# Fitting a minibinder to the helical face of a CopG domain protein

The site on this ribbon-helix-helix CopG domain-containing protein poses a problem of mixed chemistry. Its helices present leucines and isoleucines alongside acidic, basic and polar side chains. A binder has to cover the hydrocarbon closely while leaving the charged groups either a partner or access to water.

Target sequence: MAKQNKPRGKRDKCVKMYVTAEELSVLLESSGRAGLSLSTFARRVCLAMQVKSREDQQARRELLKINADLGRLGGLLKQALASGVDRHLIHTHLREIDRTRDLLKTRVKGMA

Starting minibinder, 76 residues: SPEEFAQILIFLALALIEKAFNPDLKISMDFEKNPDGTVRIRVRVRDKNGTVLKEAEGDVSEEQAEQLAPFRNLNQ

The two are predicted to dock like this:
Amino acid sequence: MAKQNKPRGKRDKCVKMYVTAEELSVLLESSGRAGLSLSTFARRVCLAMQVKSREDQQARRELLKINADLGRLGGLLKQALASGVDRHLIHTHLREIDRTRDLLKTRVKGMA
Amino acid sequence: SPEEFAQILIFLALALIEKAFNPDLKISMDFEKNPDGTVRIRVRVRDKNGTVLKEAEGDVSEEQAEQLAPFRNLNQ
């Protein structure tokens, strides 16, 4: 037997928000441009919006900084190859740097 | 020496890789000028309690030390 979707709930709950006059003007202008009532516009935008915590934003910035610093260290290691240091050792660690940077980029993308 | 410079770079990179997976780690770097004009670099990795977990040190040229200076504030 095919699974049947539940009916959508009734819109019988109210959310109240207090805004400044300038905020109201912007909301009315934006909903008007969309051709929507103010309540439909606000509901749609709030349900589609992803709000990130300050801790998540800080963690994201920290990972981006680590990625940038690893890039700079990788560049300096490539320059050190000319100094006669073991090329195999340097290439091994450059690969590990590149792999980590790819993982950080993926992790940061998932935080957006 | 060039070998010591590369070793310091590798240590910093591995420490940053660890910090990416353990944000509580703190990395510090100290510079001390030697009488012969080279610079002694000491890099330490600490846990959240301040305990030194590992460290590396080496002598580098003044030019190489300038290249390392941007990494002094890895915890900030």

Every structure and change in binding described here is computed, not measured. Each design mutates the best binder so far, called the template, and is compared with it.

## 1. Leu12Met, Ala13Phe, Leu16Arg and Leu74Met

In the binder's first helix, Leu12 touches target Leu73, Ala13 touches target Ile97, and Leu16 lies against target Ile66, Asp69 and Leu70. The binder's loop residue Leu74 also meets Asp69. Set against the template, the variant's predicted binding is far inferior.

Met12 keeps its contact, Phe13 adds target Leu70 and Leu73, and Arg16 forms a salt bridge with Asp69, which Met74 only grazes. Binder Ile17 and Ala20 lose target Glu96 and Leu104, respectively. Added bulk may lift the helix, though no single mutation can be blamed.

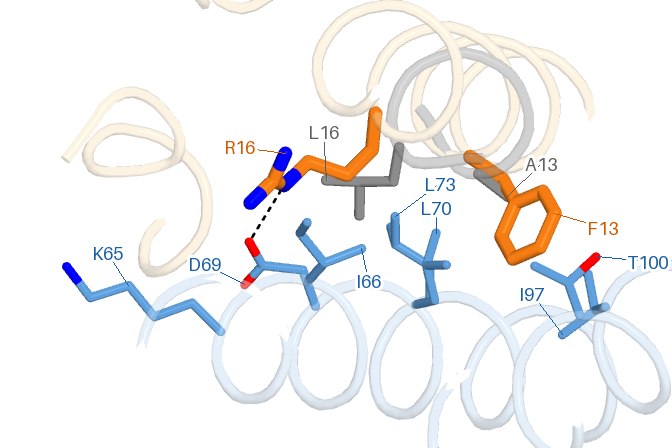
Leu16Arg and Ala13Phe near target Asp69, Leu70 and Ile97, with old side chains gray, new ones orange and target residues blue. Each close-up shows one of several predicted models, with close polar atoms joined by dashes; only those that persist from model to model count as bonds in the text.

## 2. Ala13Trp, Leu14Gln, Phe21Leu and Phe71Leu

Binder Ala13 and Leu14 touch target Ile97 and His93, respectively, while Phe21 brushes target Leu103 and Arg107. Phe71, in the binder's second helix, covers target Asp69, Arg72, Leu73 and Leu76. The modelled affinity comes out far behind the template's.

Trp13 spreads across target Leu70, His93, Glu96 and Ile97, but Gln14 scarcely reaches His93, Leu21 has no stable partner, and Leu71 loses target Leu76. Binder Ile17 and Ala20 shed the same contacts as before, suggesting crowding at position 13 as a shared cause.

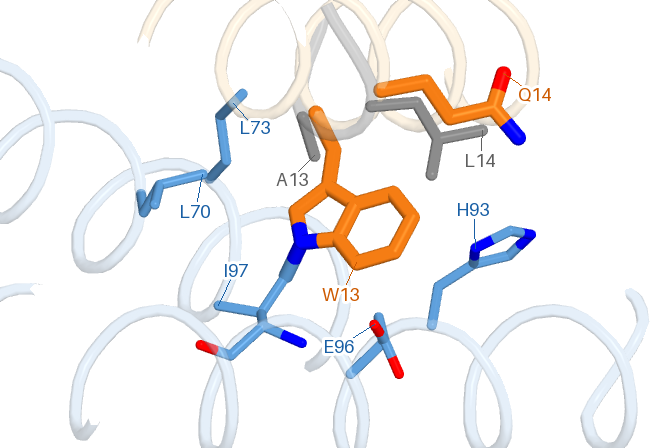
Ala13Trp and Leu14Gln beside target Leu70, His93, Glu96 and Ile97.

## 3. Pro2Lys

Pro2, at the start of the binder's first helix, skims target Ser83 and Val85. The lysine form is predicted to perform on a par with the template. It makes the same glancing contacts, probably too peripheral to matter, and is not kept.

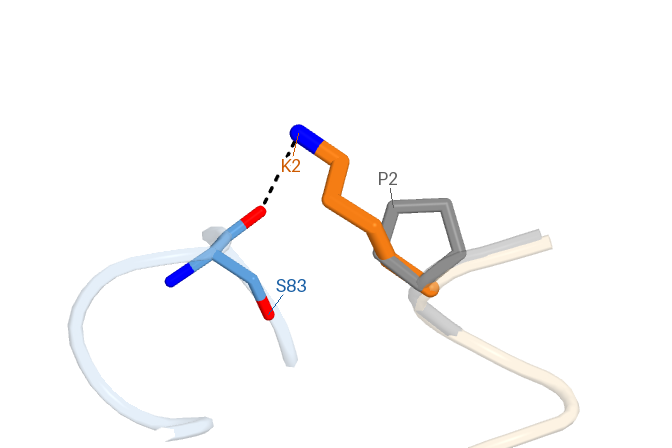
Pro2Lys beside target Ser83.

## 4. Leu9Met, Leu16His, Phe71Leu and Leu74Tyr

Binder Leu9 rests on target Leu76 and Leu77, while binder Leu16, Phe71 and Leu74 gather around target Asp69. These mutations produce essentially unaltered computed binding, so the template stays.

Met9 adds target Leu73, and His16 keeps the leucine's partners while hydrogen bonding to Asp69. Binder Lys19 and Pro70 pick up target Ile66 and Arg72, respectively. However, Leu71 gives up target Leu76 and Tyr74 makes no lasting contact. Gains and losses may cancel.

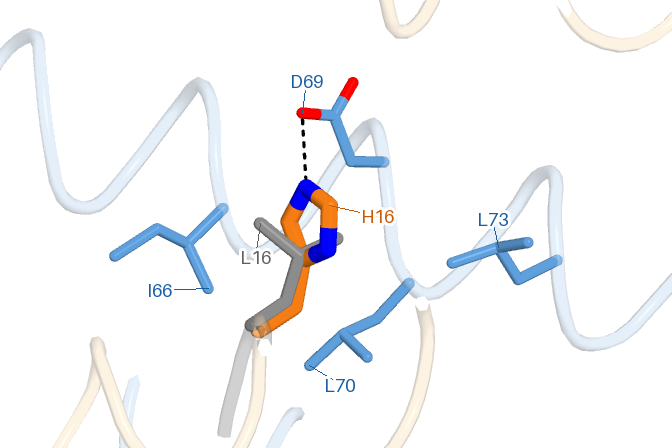
Leu16His among target Ile66, Asp69, Leu70 and Leu73.

## 5. Gln7His

Gln7 lies in the binder's first helix without consistently touching the target. The variant's predicted binding is indistinguishable from the template's. Histidine finds no partner either, which likely explains the result, and the template is unchanged.

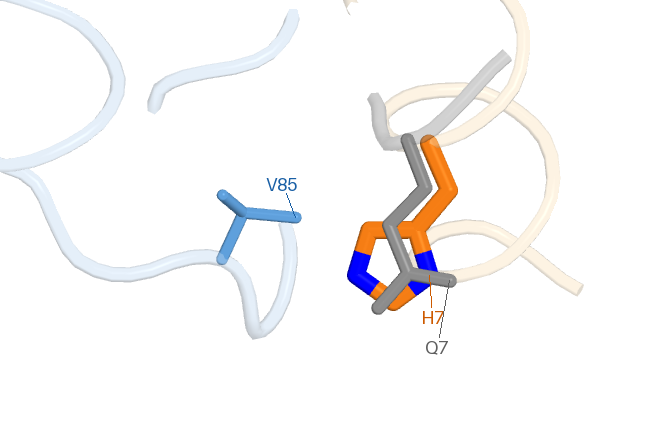
Gln7His with target Val85.

## 6. Leu16Val

Binder Leu16 spans target Ile66, Asp69 and Leu70. With valine, the expected affinity comes out even, and leucine stays. The shorter side chain loses Asp69 but holds Ile66 and Leu70, suggesting that hydrophobic contact is this position's main contribution.

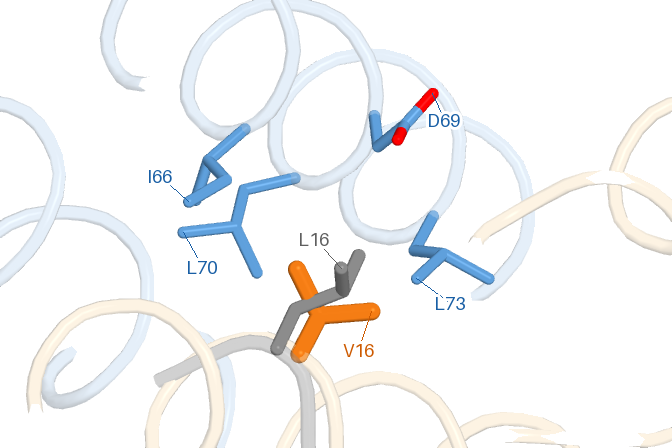
Leu16Val facing target Ile66, Asp69 and Leu70.

## 7. Ala20Gly

Late in the binder's first helix, Ala20 nestles against target Ile66 and Leu104. The glycine form is predicted to perform worse than the template.

Gly20 only brushes target Leu63, Ile66 and Arg107. Removing the methyl group probably costs packing, and glycine's flexibility may also destabilize the helix.

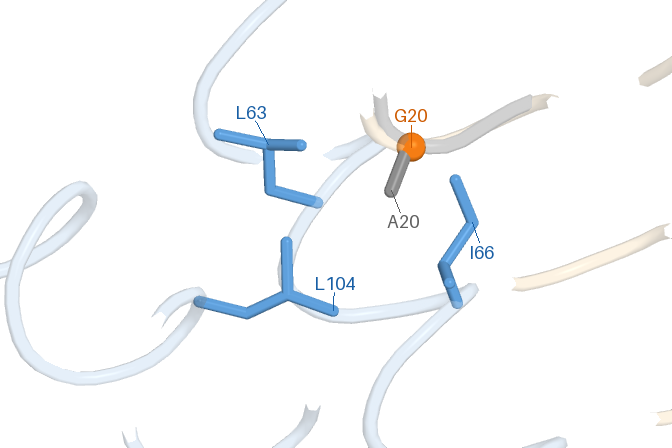
Ala20Gly near target Leu63, Ile66 and Leu104.

## 8. Ile17Leu

Ile17, on the same binder helix, contacts target Leu70, Glu96 and Thr100. The mutation produces weaker modelled binding.

Leu17 retains Leu70 and Thr100 but loses Glu96. Because the two side chains are isomers, shape is the likely cause: isoleucine branches nearer the backbone and may fill this space more closely.

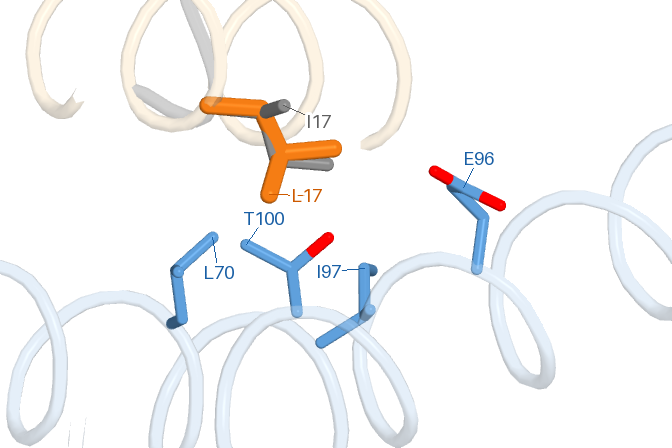
Ile17Leu against target Leu70, Glu96, Ile97 and Thr100.

## 9. Glu3Gln, Gln7His, Ile41Val and Asn73His

Binder Glu3 grazes target Val85, and Asn73, in the binder's second helix, grazes target Lys65. Binder Gln7 and the strand residue Ile41 have no regular target partner. Set against the template, the variant's predicted binding is superior, and all four mutations are carried forward.

Gln3 now settles on Val85, while His73 lies against target Asp69 and hydrogen bonds to it. Binder Leu74 loses Asp69, and binder Lys19 gains target Ile66. His7 and Val41 remain out of contact, so positions 3 and 73 are plausible contributors, but neither is tested alone.

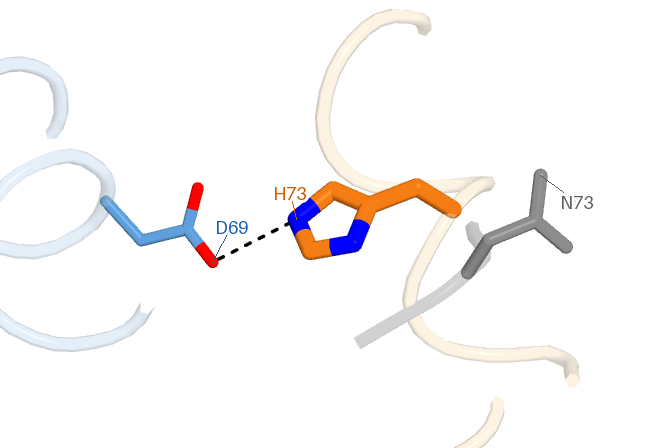
Asn73His beside target Asp69.

## 10. Phe5Tyr

In the new template's first helix, Phe5 makes no persistent target contact. The variant's computed affinity comes out even, and the mutation is dropped. Tyr5 just reaches target Leu76, and binder Lys19 loses target Ile66. Both changes appear marginal.

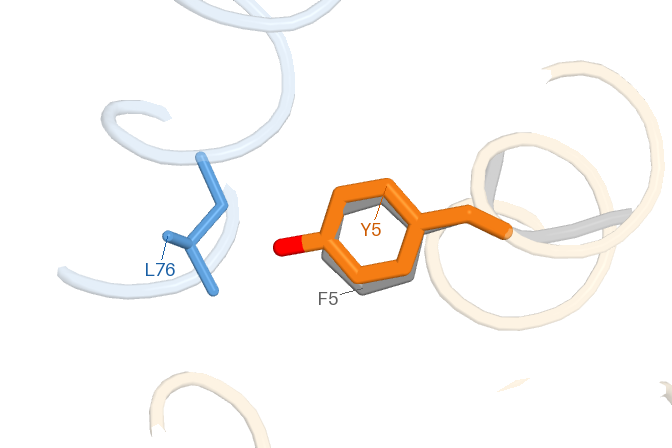
Phe5Tyr near target Leu76.

## 11. Pro2Asn

Binder Pro2 now lightly touches only target Val85. The asparagine form is expected to perform on a par with the template and is not adopted. Asn2 skims target Ser83 and Val85, as lysine does, again suggesting a tolerant position.

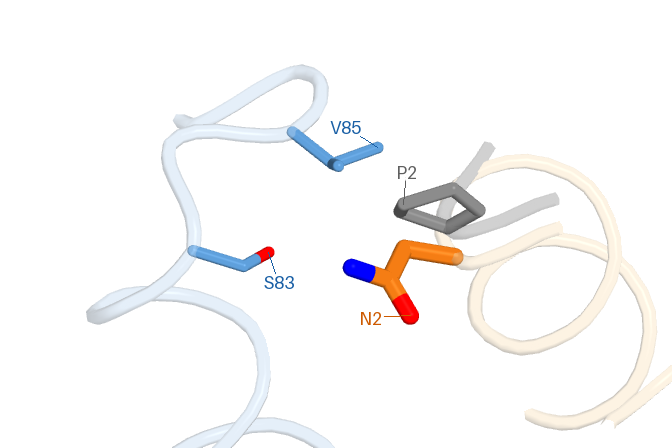
Pro2Asn with target Ser83 and Val85.

## 12. Ile17Val

In this template, Ile17 meets target Leu70, Glu96, Ile97 and Thr100. Shortening it produces weaker predicted binding.

Val17 holds only Thr100, and binder Gln3 slips from target Val85. Valine shares isoleucine's branching but has one carbon fewer, so the position seems to need reach as well as shape.

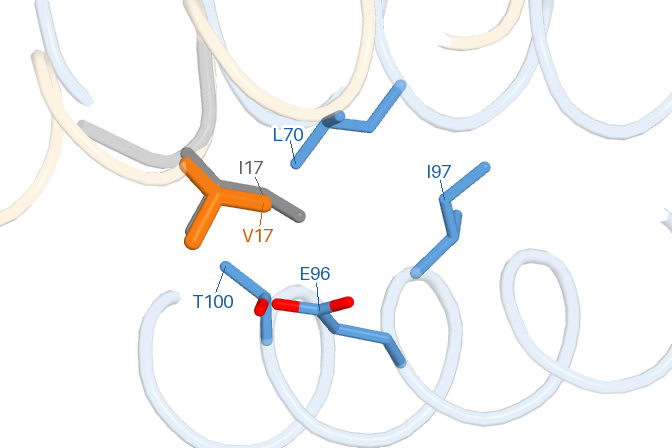
Ile17Val among target Leu70, Glu96, Ile97 and Thr100.

## 13. Leu14Pro

Leu14, midway along the binder's first helix, leans on target His93. The variant's modelled binding is superior to the template's, and it becomes the new template.

Pro14 keeps His93 while its neighbours rearrange. Binder Ile10 trades His93 for target Ile90, Ala13 trades target Ile97 for His93, Phe21 gains target Thr100, and Leu16 loses target Ile66. Proline lacks a backbone amide hydrogen and often bends helices, so it may reseat this one, although the contacts alone do not explain the gain.

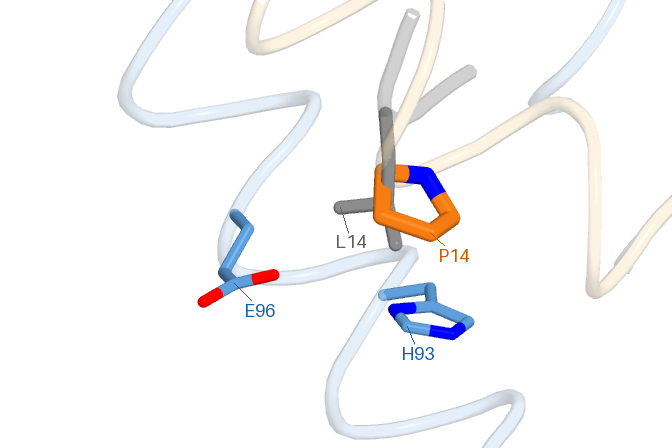
Leu14Pro beside target His93 and Glu96.

## 14. Ala13Tyr

Binder Ala13 now sits against target His93. With tyrosine, the predicted affinity comes out far behind the template's.

Tyr13 touches target Leu70, Leu73, His93, Glu96 and Ile97 and hydrogen bonds to the backbone of the last two. Nearby binder residues gain some contacts, but Ile10, Pro14 and Ile17 lose target Ile90, His93 and Glu96, respectively. The ring probably forces the helix into a poorer fit. This single mutation supports the suspicion that phenylalanine and tryptophan are also too large here.

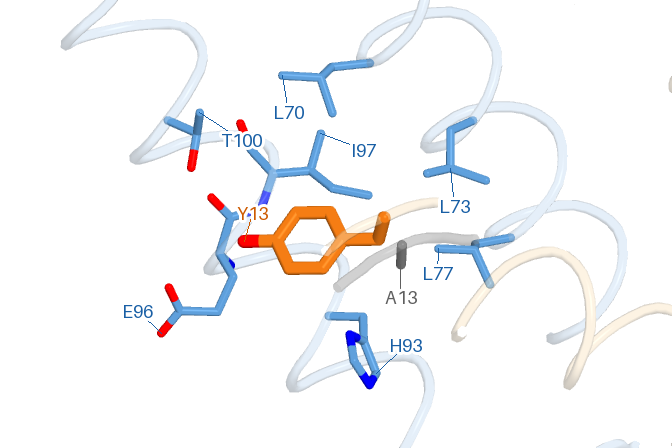
Ala13Tyr amid target Leu70, Leu73, His93, Glu96 and Ile97.

## 15. Leu16Ala

The template's Leu16 covers target Asp69 and Leu70. In the prediction, the alanine form performs worse against the target.

Ala16 hardly reaches target Leu70 and Leu73. Binder Leu9 loses target Leu73, although the backbone of binder Ile10 gains a hydrogen bond to target His93. Valine suffices in an earlier template, but a lone methyl group is apparently too little.

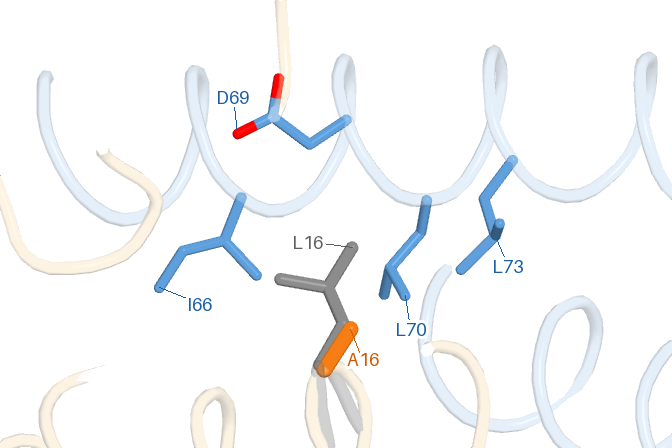
Leu16Ala facing target Asp69, Leu70 and Leu73.

## 16. Leu9Val, Ala13Thr, Ile17Arg and His73Asp

Binder Leu9 spans target Leu73, Leu76 and Leu77, Ala13 meets target His93, and Ile17 meets target Glu96 and Ile97. Binder His73 now only brushes target Lys65. Together the mutations produce far weaker computed binding.

Val9 loses target Leu73, Thr13 adds Ile97, and Asp73 remains peripheral. Arg17 forms a salt bridge with Glu96 and hydrogen bonds to its backbone and to target Thr100, but leaves Ile97. These polar bonds may not repay the cost of stripping water from arginine, though the four effects cannot be separated.

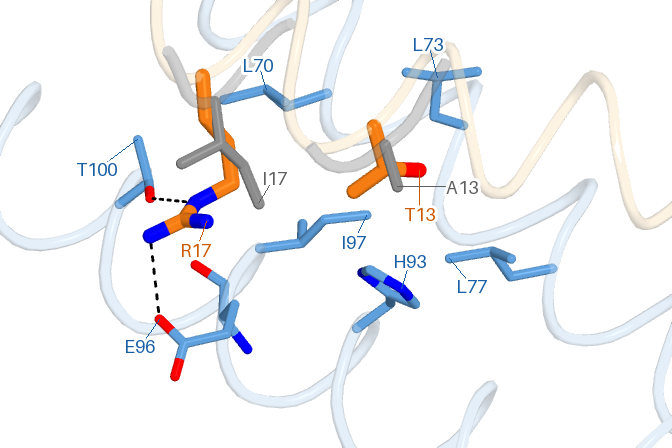
Ile17Arg and Ala13Thr near target His93, Glu96, Ile97 and Thr100.

## What the target wants from a binder

The best overall is design 13, which carries Glu3Gln, Gln7His, Leu14Pro, Ile41Val and Asn73His and is predicted to bind far better than the start.

Final sequence: SPQEFAHILIFLAPALIEKAFNPDLKISMDFEKNPDGTVRVRVRVRDKNGTVLKEAEGDVSEEQAEQLAPFRHLNQ

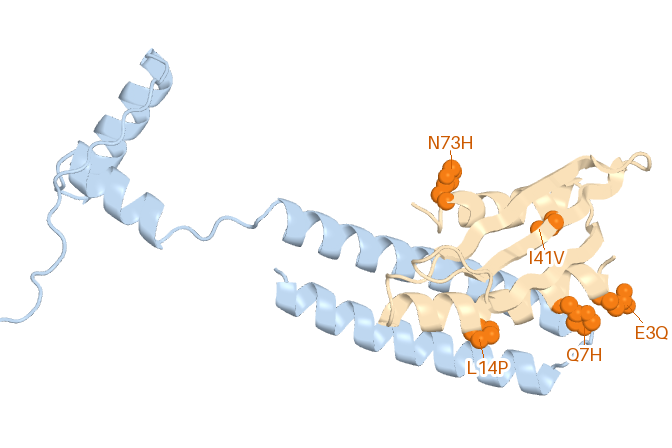
The final complex, with the target pale blue, the binder pale orange and side chains that differ from the start as orange spheres.

In this confidently modelled interface, the binder's first helix supplies most of the contact. Its Gln3, Ala6 and Ile10 cover the target from Val85 to Ile90, and its Leu9 and Leu12 meet the leucines around target Leu73. Further along, binder Ala20 and Phe21 reach target Thr100, Leu103 and Leu104. From the second helix, binder Gln67, Pro70 and Phe71 cover the patch around target Arg72 and Leu76.

The predictions favor closely sized hydrophobic side chains on the binder: alanine at 13 and 20, isoleucine at 17, and something larger than alanine, such as leucine or valine, at 16. They also favor proline over leucine at 14 in this template, and the group of mutations containing Gln3 and His73. Positions 2, 5 and 7 appear indifferent to the substitutions tried.

They disfavor aromatic bulk at 13, glycine at 20, and even small changes of shape at 17. Both designs that add a salt bridge, to target Asp69 or Glu96, are predicted to bind far more weakly, although each carries other mutations. On this face, the predictions reward preserving the fit of the whole helix over adding contacts at one position.